# Tuning a minibinder against a C-GCAxxG-C-C family protein

The target is a C-GCAxxG-C-C family protein from a Bacteroidales bacterium.

Target sequence: MTERQEKAKAAFLEGHNCAQSVLLAFNTDIGMKDEDLLRISSGFGSGMGRMQETCGALTGGMMVISYLYGKYRVGDHASKELSIEMIGAFVKSFRQKHQDTTCRKLLGLDLGTQEGQIEASEDPAYKRKCTAYVTDAVEILERDILKLQ

Starting binder: QFERALRRFARRQGVENPGAFYRFVHRLVQRRRRRYRRRGLSQEEEDRAAYRVTKLAKRIMRELQREAE

Predicted structure:
């Protein structure tokens, strides 16, 4: 595993959510304070606000791509289109490996119920799955999208 | 004039790695923006030129993906 993958894994195991963990792994590339990165990404865990929609590893990676390549001026259509294409490539690569992109489908578990939440906390398999999604998202970003070392 | 370079890069990287291709497109766009800024052209002219390169790149990738099917 790369240094960024280890950082993301460590952050996730420490208790940060999937989105925070992926985004934080790129803190030196982005140049923002860790607190700001953690605050902006905080609500994207558990498939965005615990809705179990788009996986946090993906939304965290989208934030990385958006910061590095995204549009921040009204007339910059090129940045808009390029970052959207890169995000699409990132999501497509993840989907090819894991077959799904939503937290619910990836885990096969309903976190909206008390029973699902208990199962997720008591069975270490779910933590292992999410750790893999986090480290795989970082790998795809580094290797295939951003070409970082 | 960028078309040949874009096609060559897309073929070498294969349609299986669109991320690398669009990162290469980003670098070409940044070089063109720097050239325009050195020549004193407006932000609007710079943005339009960057967008033309981007649209060309998307068209090329779409064509090559269809050929690979």
């Amino acid at each position: 595993m790369t240094e960024r993958q280890e950082k993301a894994k460590a952050a996730f195991l420490e208790g940060h959510n999937c989105a925070q963990s992926v985004l934080l792994a790129f803190n030196t590339d982005i140049g923002m304070k860790d607190e700001d990165l953690l605050r902006i990404s905080s609500g994207f865990g558990s498939g965005m606000g615990r809705m179990q929609e788009t996986c946090g590893a993906l939304t965290g990676g989208m934030m990385v791509i958006s910061y590095l390549y995204g549009k921040y001026r009204v007339g910059d259509h090129a940045s808009k289109e390029l970052s959207i294409e890169m995000i699409g490539a990132f999501v497509k690569s993840f989907r090819q490996k894991h077959q799904d992109t939503t937290c619910r489908k990836l885990l096969g578990l309903d976190l909206g119920t008390q029973e699902g939440q208990i199962e997720a906390s008591e069975d270490p398999a779910y933590k292992r799955k999410c750790t893999a999604y986090v480290t795989d998202a970082v790998e795809i970003l580094e290797r295939d999208i951003l070409k970082l070392q | 004039q960028f078309e040949r370079a874009l096609r060559r890069f897309a073929r070498r990287q294969g349609v299986e790695n669109p991320g690398a291709f669009y990162r290469f497109v980003h670098r070409l766009v940044q070089r063109r923006r720097r050239r325009y800024r050195r020549r004193g052209l407006s932000q609007e002219e710079e943005d339009r030129a960057a967008y033309r390169v981007t649209k060309l790149a998307k068209r090329i990738m779409r064509e090559l993906q269809r050929e690979a099917e």

All structures here were computed, and the effects on binding are estimates that no experiment has tested.

## The contact faces of helices 2 and 3

The first mutant of the binder was Arg23Trp + Asp47Asn. Arg23, on helix 2, hydrogen-bonded to the backbone of the target's Ile145 and lay against Leu146 and Lys147. Asp47, on helix 3, formed a salt bridge with the target's Arg73, near Gly75 and Asp76. Predicted affinity fell relative to the starting design, and the mutant could not be placed reliably on the target. Asparagine lacks the charge for a salt bridge and tryptophan is bulky, so either swap could have been responsible.

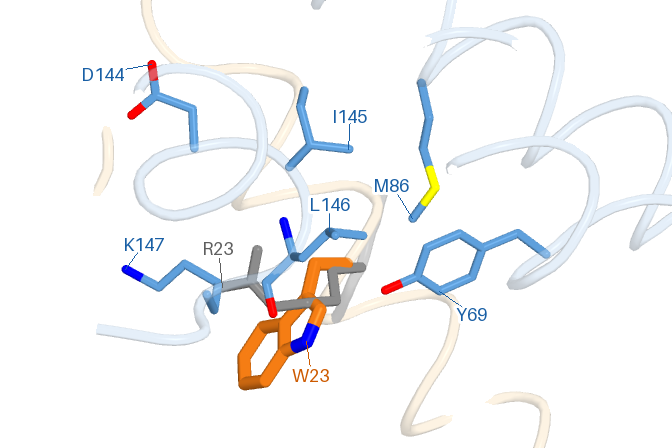
Arg23Trp near the target's Tyr69, Met86 and Asp144 to Lys147, with the old side chain in gray, the new one in orange and target residues in blue. These views use one predicted model apiece and draw its polar contacts as dashes; a bond that most other predictions lack is treated as absent in the text.

Gly19Leu + Arg23Lys + Asp47Pro changed the same two positions, plus a glycine that grazed the target's Ala89, Asp144 and Ile145. The predicted effect was strongly negative, with no dependable model of the complex. Proline removes the charge facing the target's Arg73 and tends to disrupt a helix, while leucine may not fit where glycine sat.

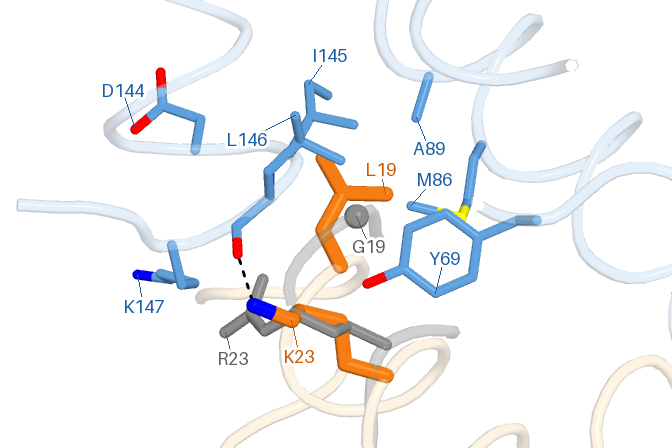
Arg23Lys and Gly19Leu beside the target's Tyr69, Met86, Ala89 and Asp144 to Lys147.

Next came His26Asp + Val29His + Lys58Arg. His26 rested on the target's Tyr69, Val29 brushed its Leu82, and Lys58 made salt bridges with its Glu81 and Glu85. The combination was predicted to be highly deleterious, and the binding mode became uncertain. Arginine preserves the charge at 58, so suspicion falls more on the polar side chains introduced beside a hydrophobic surface.

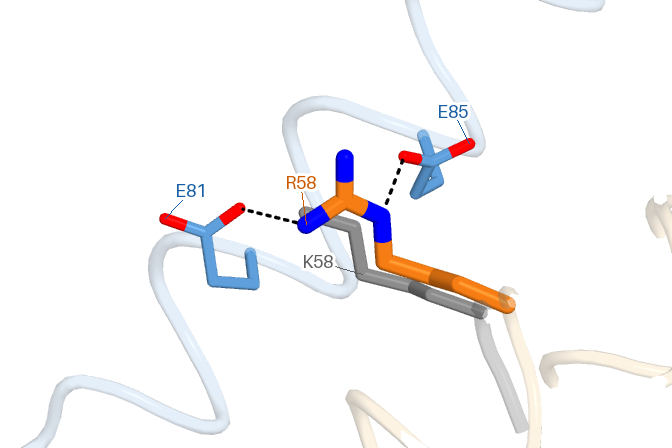
Lys58Arg with the target's Glu81 and Glu85.

Gly19Asn + Val25Ala + Tyr51Trp altered the glycine again, along with Val25, which touched the target's Leu82, and Tyr51, which leaned on its His77. This mutant was expected to reduce affinity. Without a trustworthy placement, the costs of trimming one contact and enlarging the other side chains could not be separated.

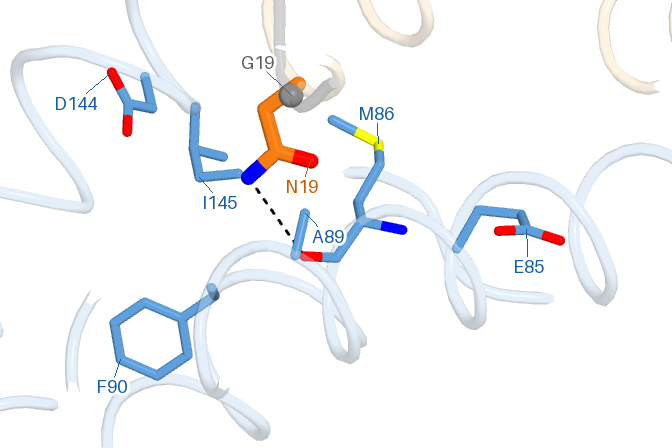
Gly19Asn among the target's Glu85, Met86, Ala89, Phe90, Asp144 and Ile145.

## Around the target's Leu82 and Asp144

Tyr22Gln + Val25Thr replaced two binder residues that met the target's Leu82, with Tyr22 also reaching Glu85. Predicted affinity dropped, and no clear binding arrangement emerged. Both swaps offer polar groups to a leucine that cannot hydrogen-bond with them, which plausibly weakened the hydrophobic contact.

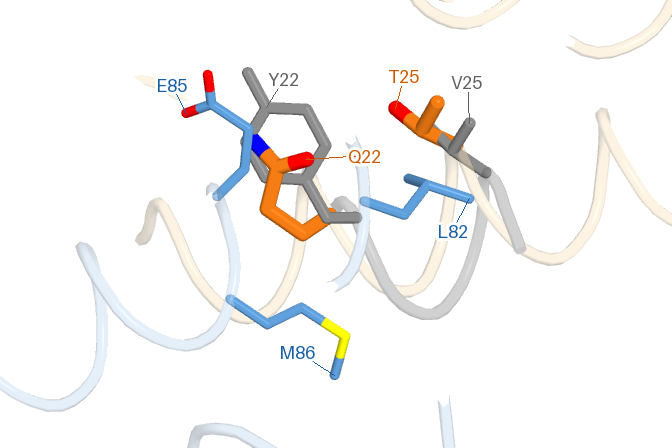
Tyr22Gln and Val25Thr opposite the target's Leu82, Glu85 and Met86.

Gly19Gln + Ala20Leu enlarged two small residues near the start of helix 2. Gly19 only skimmed the target, while Ala20 shared a backbone-to-backbone hydrogen bond with the target's Asp144. The predicted effect was negative, and the binder's position was left in doubt. Backbones must come close to form such a bond, and longer side chains may have held them apart.

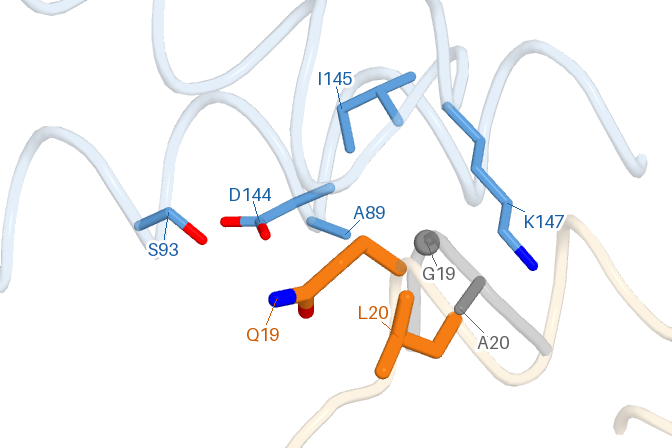
Gly19Gln and Ala20Leu near the target's Ala89, Ser93, Asp144, Ile145 and Lys147.

Ala20Asn + His26Ile + Thr54Leu involved that same backbone contact, the histidine on the target's Tyr69, and a helix 3 threonine nestled against the target's Ala78 and Leu82. Predicted affinity fell sharply, leaving no credible complex to inspect. Crowding at 20 or 54 is one possibility, and the loss of a flat ring at 26 is another.

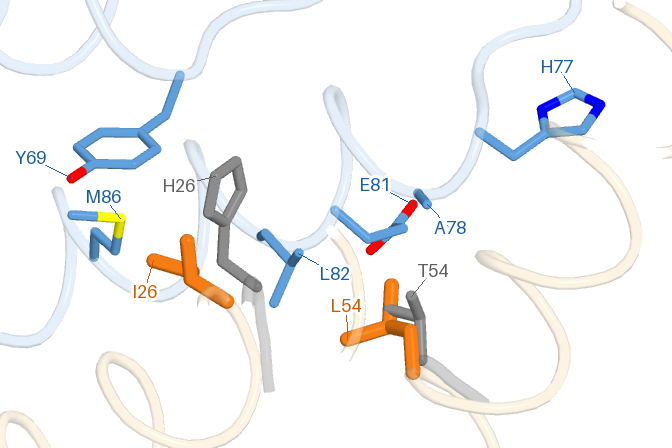
Thr54Leu and His26Ile with the target's Tyr69, His77, Ala78, Glu81, Leu82 and Met86.

## Along helix 2, facing Tyr69 and Met86

Tyr22Phe + His26Tyr exchanged the binder's ring over the target's Leu82 and Glu85, and the one on its Tyr69. Predicted affinity rose, and this mutant replaced the starting design as the running best. Phe22 kept the old contacts without the hydroxyl, while Tyr26 spread from the target's Tyr69 to Leu82 and Met86. Elsewhere, the binder's Asn17 gained a hydrogen bond to the target's Asp144, and Arg23 settled against its Ile145. Fuller coverage of the hydrophobic patch is a likely explanation, although neither swap was tried alone.

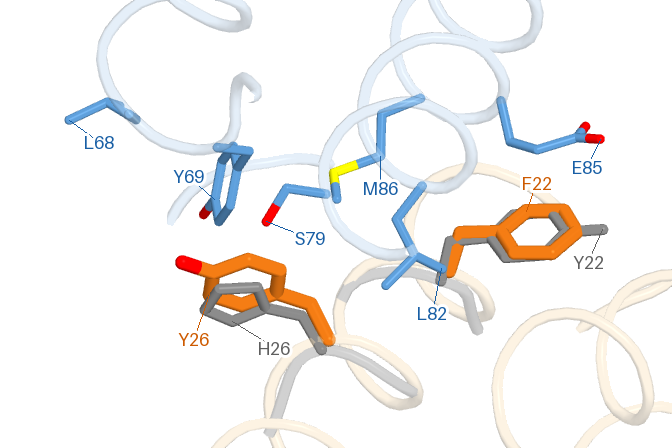
His26Tyr and Tyr22Phe against the target's Leu68, Tyr69, Ser79, Leu82, Glu85 and Met86.

On that background, Ala20Arg + Tyr26Lys + Asp47Glu replaced the new tyrosine, an alanine now only just touching the target's Asp144, and the aspartate paired with its Arg73. The set was expected to reduce affinity greatly, and it gave no reliable docking. Lysine would bring a charge to the patch that the ring had covered, though the other swaps may have contributed.

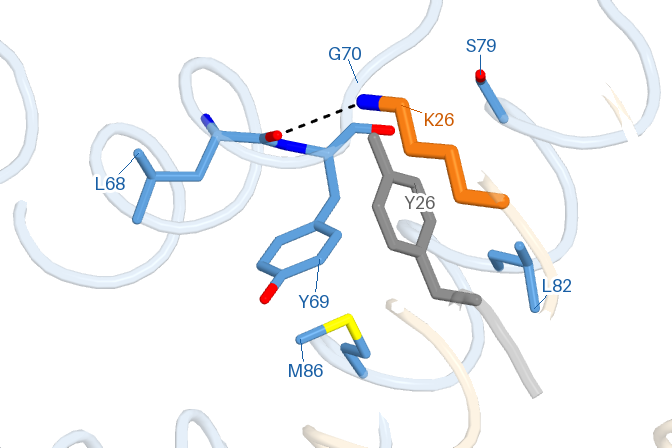
Tyr26Lys near the target's Leu68, Tyr69, Gly70, Ser79, Leu82 and Met86.

Phe22Val + Arg27Trp shrank the residue over the target's Leu82 and Glu85 and removed an arginine lying near the like-charged Lys147 of the target. The pair was predicted to be strongly deleterious. The binder adopted a different pose, in which Val22 had no lasting contact and Trp27 met the target's Leu82, Met86, Ala89, Asp144, Ile145 and Leu148. The tryptophan seems to have taken over the hydrophobic patch, but one well-surrounded side chain did not compensate for the rearrangement.

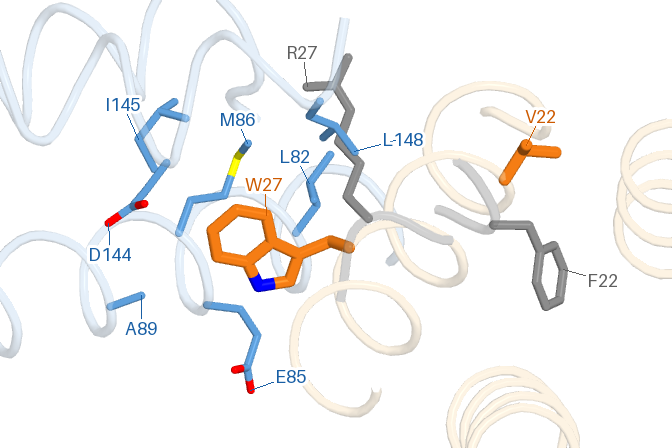
Arg27Trp and Phe22Val, with the old binder laid onto the new pose, by the target's Leu82, Glu85, Met86, Ala89, Asp144, Ile145 and Leu148.

Tyr26Arg + Arg27Lys revisited the tyrosine spanning the target's Tyr69, Leu82 and Met86, and the arginine near its Lys147. Predicted affinity declined. Arg26 still reached the target's Tyr69 and Leu82 but missed Met86, and Lys27 made no persistent contact. Among other shifts, the binder's Asn17 lost its hydrogen bond, and Arg23 came near the like charge of the target's Lys147. Arginine probably covers this nonpolar surface less well than tyrosine does.

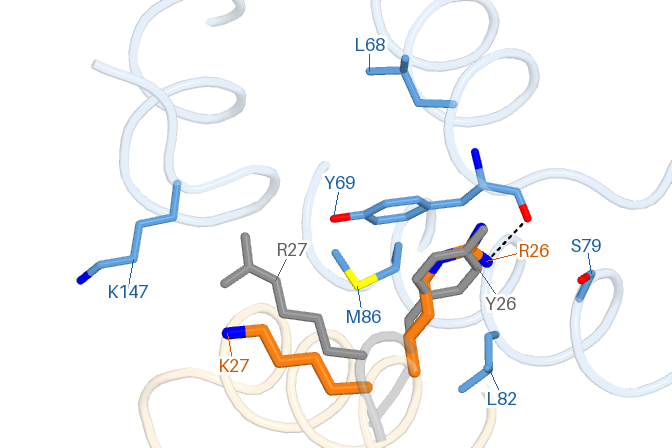
Tyr26Arg and Arg27Lys with the target's Leu68, Tyr69, Ser79, Leu82, Met86 and Lys147.

Pro18Gly + Phe22Arg + Arg23Leu followed. Pro18 lightly touched the target's Ala89, Phe22 covered its Leu82 and Glu85, and Arg23 bonded to the backbone of its Asp144 while contacting Ile145 and Lys147. The predicted effect was large and negative, and the complex could not be modeled with confidence. Trading the ring at 22 for a charge may have been costly, and glycine may have loosened the start of the helix.

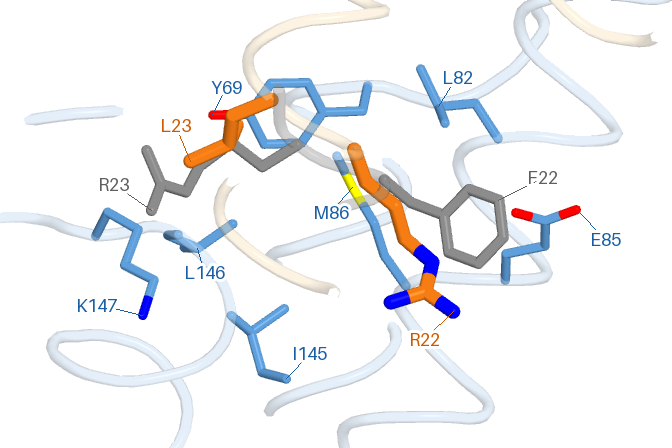
Arg23Leu and Phe22Arg facing the target's Tyr69, Leu82, Glu85, Met86 and Ile145 to Lys147.

Arg23Leu + Glu46Ala paired the same arginine swap with a change to a helix 3 glutamate that had no regular partner on the target. This mutant was expected to enhance affinity, and it became the running best. Leu23 gave up the hydrogen bond and fitted against the target's Tyr69, Met86, Leu146 and Lys147, while the binder's Arg33 gained a hydrogen bond to the target's Ser79. Leucine probably extended the hydrophobic contact while removing a positive charge beside a lysine. Ala46 stayed clear of the target but could have helped by favoring a helix. The result also suggests that the previous mutant suffered from its other swaps.

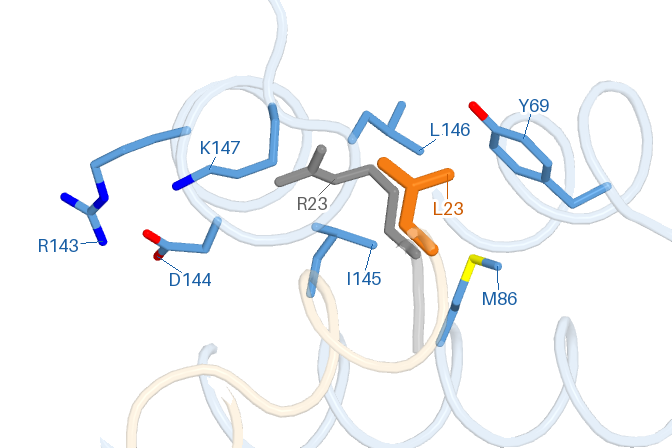
Arg23Leu among the target's Tyr69, Met86 and Arg143 to Lys147.

## Helix 3 and the edges of the interface

Gln43Thr + Arg62Tyr changed a glutamine lying along the target's Arg73 and an arginine with no consistent target contact. Predicted affinity fell steeply, and the binder had no well-defined position. The contacts offer little explanation, though threonine is shorter than glutamine and less comfortable in a helix.

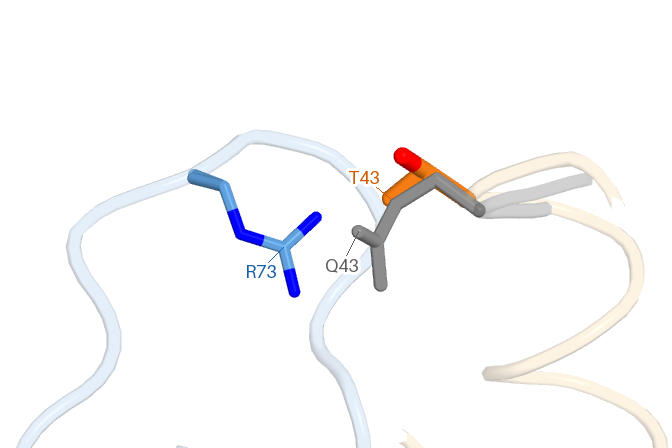
Gln43Thr by the target's Arg73, with the mutant laid onto the earlier design's pose.

Leu23Tyr + Thr54Val replaced the recently added leucine and the threonine against the target's Ala78 and Leu82. The pair was predicted to be deleterious. Val54 kept the threonine's contacts, whereas Tyr23 retained the target's Tyr69 and Lys147 but lost Met86 and Leu146. The binder's Asn17 also stopped resting against the target's Asp144. The ring at 23 may have been too large to settle where leucine had.

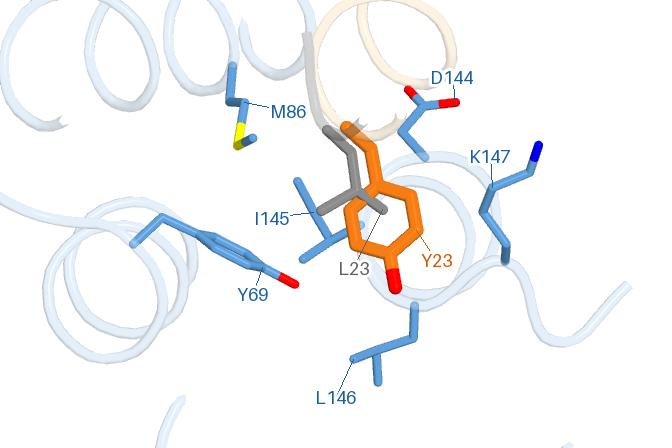
Leu23Tyr near the target's Tyr69, Met86 and Asp144 to Lys147.

Asn17Gly + Pro18Ala + Gln43Leu worked on both ends of the interface. Asn17, in the loop before helix 2, touched the target's Asp144 and bonded to its backbone, Pro18 grazed its Ala89, and Gln43 lay along its Arg73. The predicted effect was positive, and all three swaps joined the running best. Gly17 let go of the target, while Ala18 and Leu43 kept their predecessors' contacts. The target's Ser79 now touched the binder's Tyr26 and hydrogen-bonded with Gln30 in place of Arg33. A more flexible loop may have let helix 2 reseat, and leucine suits both a helix and the nonpolar stem of an arginine, but the contacts do not single out a cause.

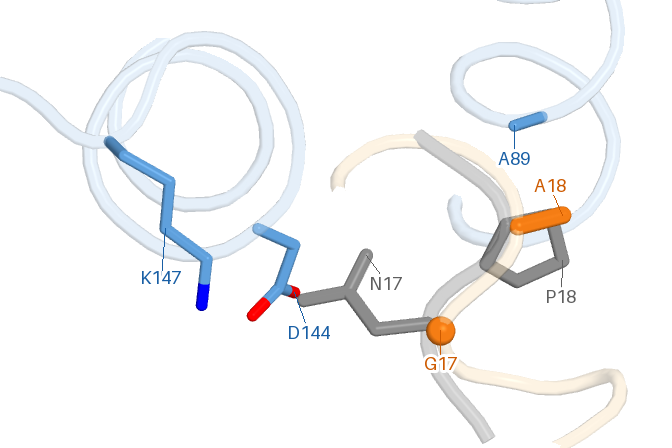
Asn17Gly and Pro18Ala near the target's Ala89, Asp144 and Lys147.

Gln13Tyr + Lys58Met combined a helix 1 position away from the interface with the lysine bridging the target's Glu81 and Glu85. It was predicted to be neutral, so the running best stood. Tyr13 found no partner, and Met58 lay against both glutamates. Exposed salt bridges often contribute little because water competes for the charges, which may be why methionine could stand in.

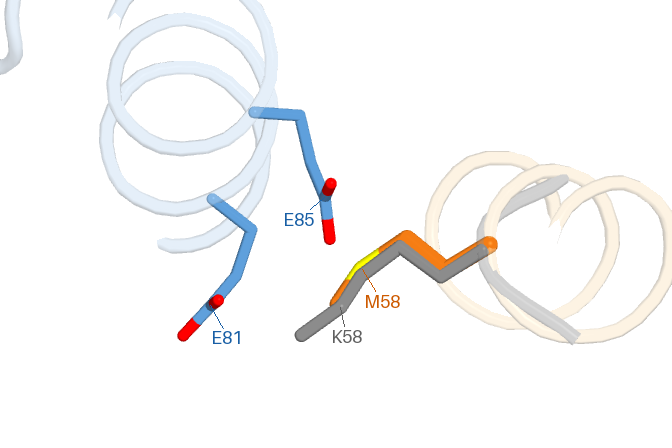
Lys58Met beside the target's Glu81 and Glu85.

Leu41Tyr + Lys58Met replaced that lysine again, this time with a swap at a loop leucine that did not engage the target. Predicted affinity was essentially unchanged, and neither swap was kept. Tyr41 remained off the interface, Met58 again met both target glutamates, and the binder's Gln30 lost its hydrogen bond to the target's Ser79. Neither that bond nor the charge at 58 appeared essential.

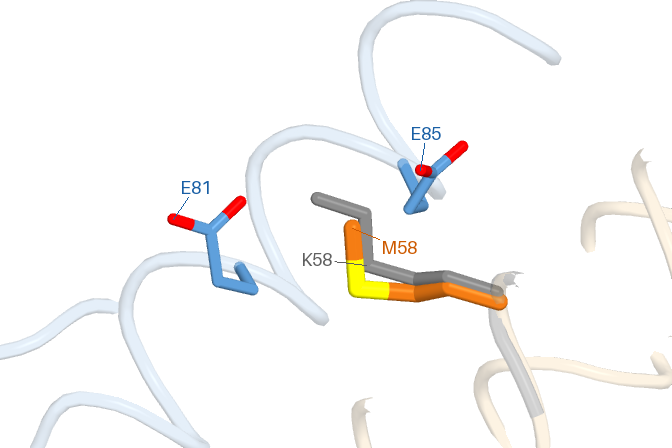
Lys58Met, in the mutant with Leu41Tyr, against the target's Glu81 and Glu85.

## What the target wants

The best design overall carried Asn17Gly + Pro18Ala + Tyr22Phe + Arg23Leu + His26Tyr + Gln43Leu + Glu46Ala. Its interface was modeled with confidence, and its predicted affinity was far above that of the starting design.

Final binder: QFERALRRFARRQGVEGAGAFFLFVYRLVQRRRRRYRRRGLSLEEADRAAYRVTKLAKRIMRELQREAE

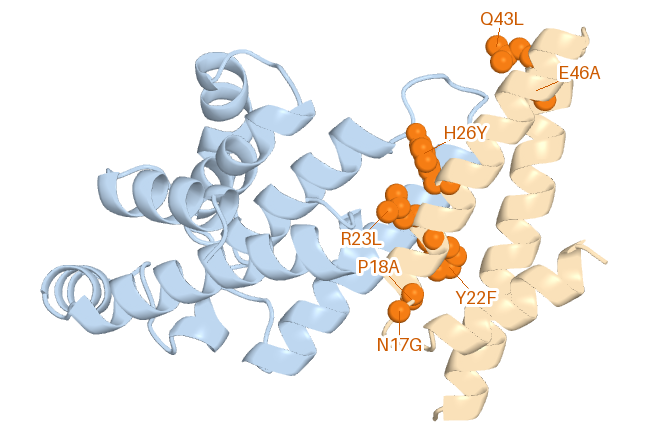
The final complex, with the target in pale blue, the binder in pale orange and side chains that differ from the start as orange spheres.

The predictions favor a hydrophobic face on helix 2 that covers the target's Tyr69, Leu82, Met86 and Leu146. That means aromatic rings at binder positions 22 and 26, a medium-sized aliphatic side chain such as leucine at 23, and valine at 25. Around that face, they favor small residues at 17 through 20.

On helix 3, the favored arrangement has Leu43 and Asp47 at the target's Arg73, Tyr51 on its His77, and a compact Thr54 by its Ala78 and Leu82. The binder's Arg33 adds a salt bridge to the target's Asp76, though it was never varied. Position 58 accepted either lysine or methionine.

The predictions argue against charged or small side chains at 22 and 26, large rings at 23, tryptophan at 27, added bulk at 19 or 20, and replacing Asp47. Because every mutant combined several swaps, these preferences are inferred from patterns across mutants and remain uncertain for any single position.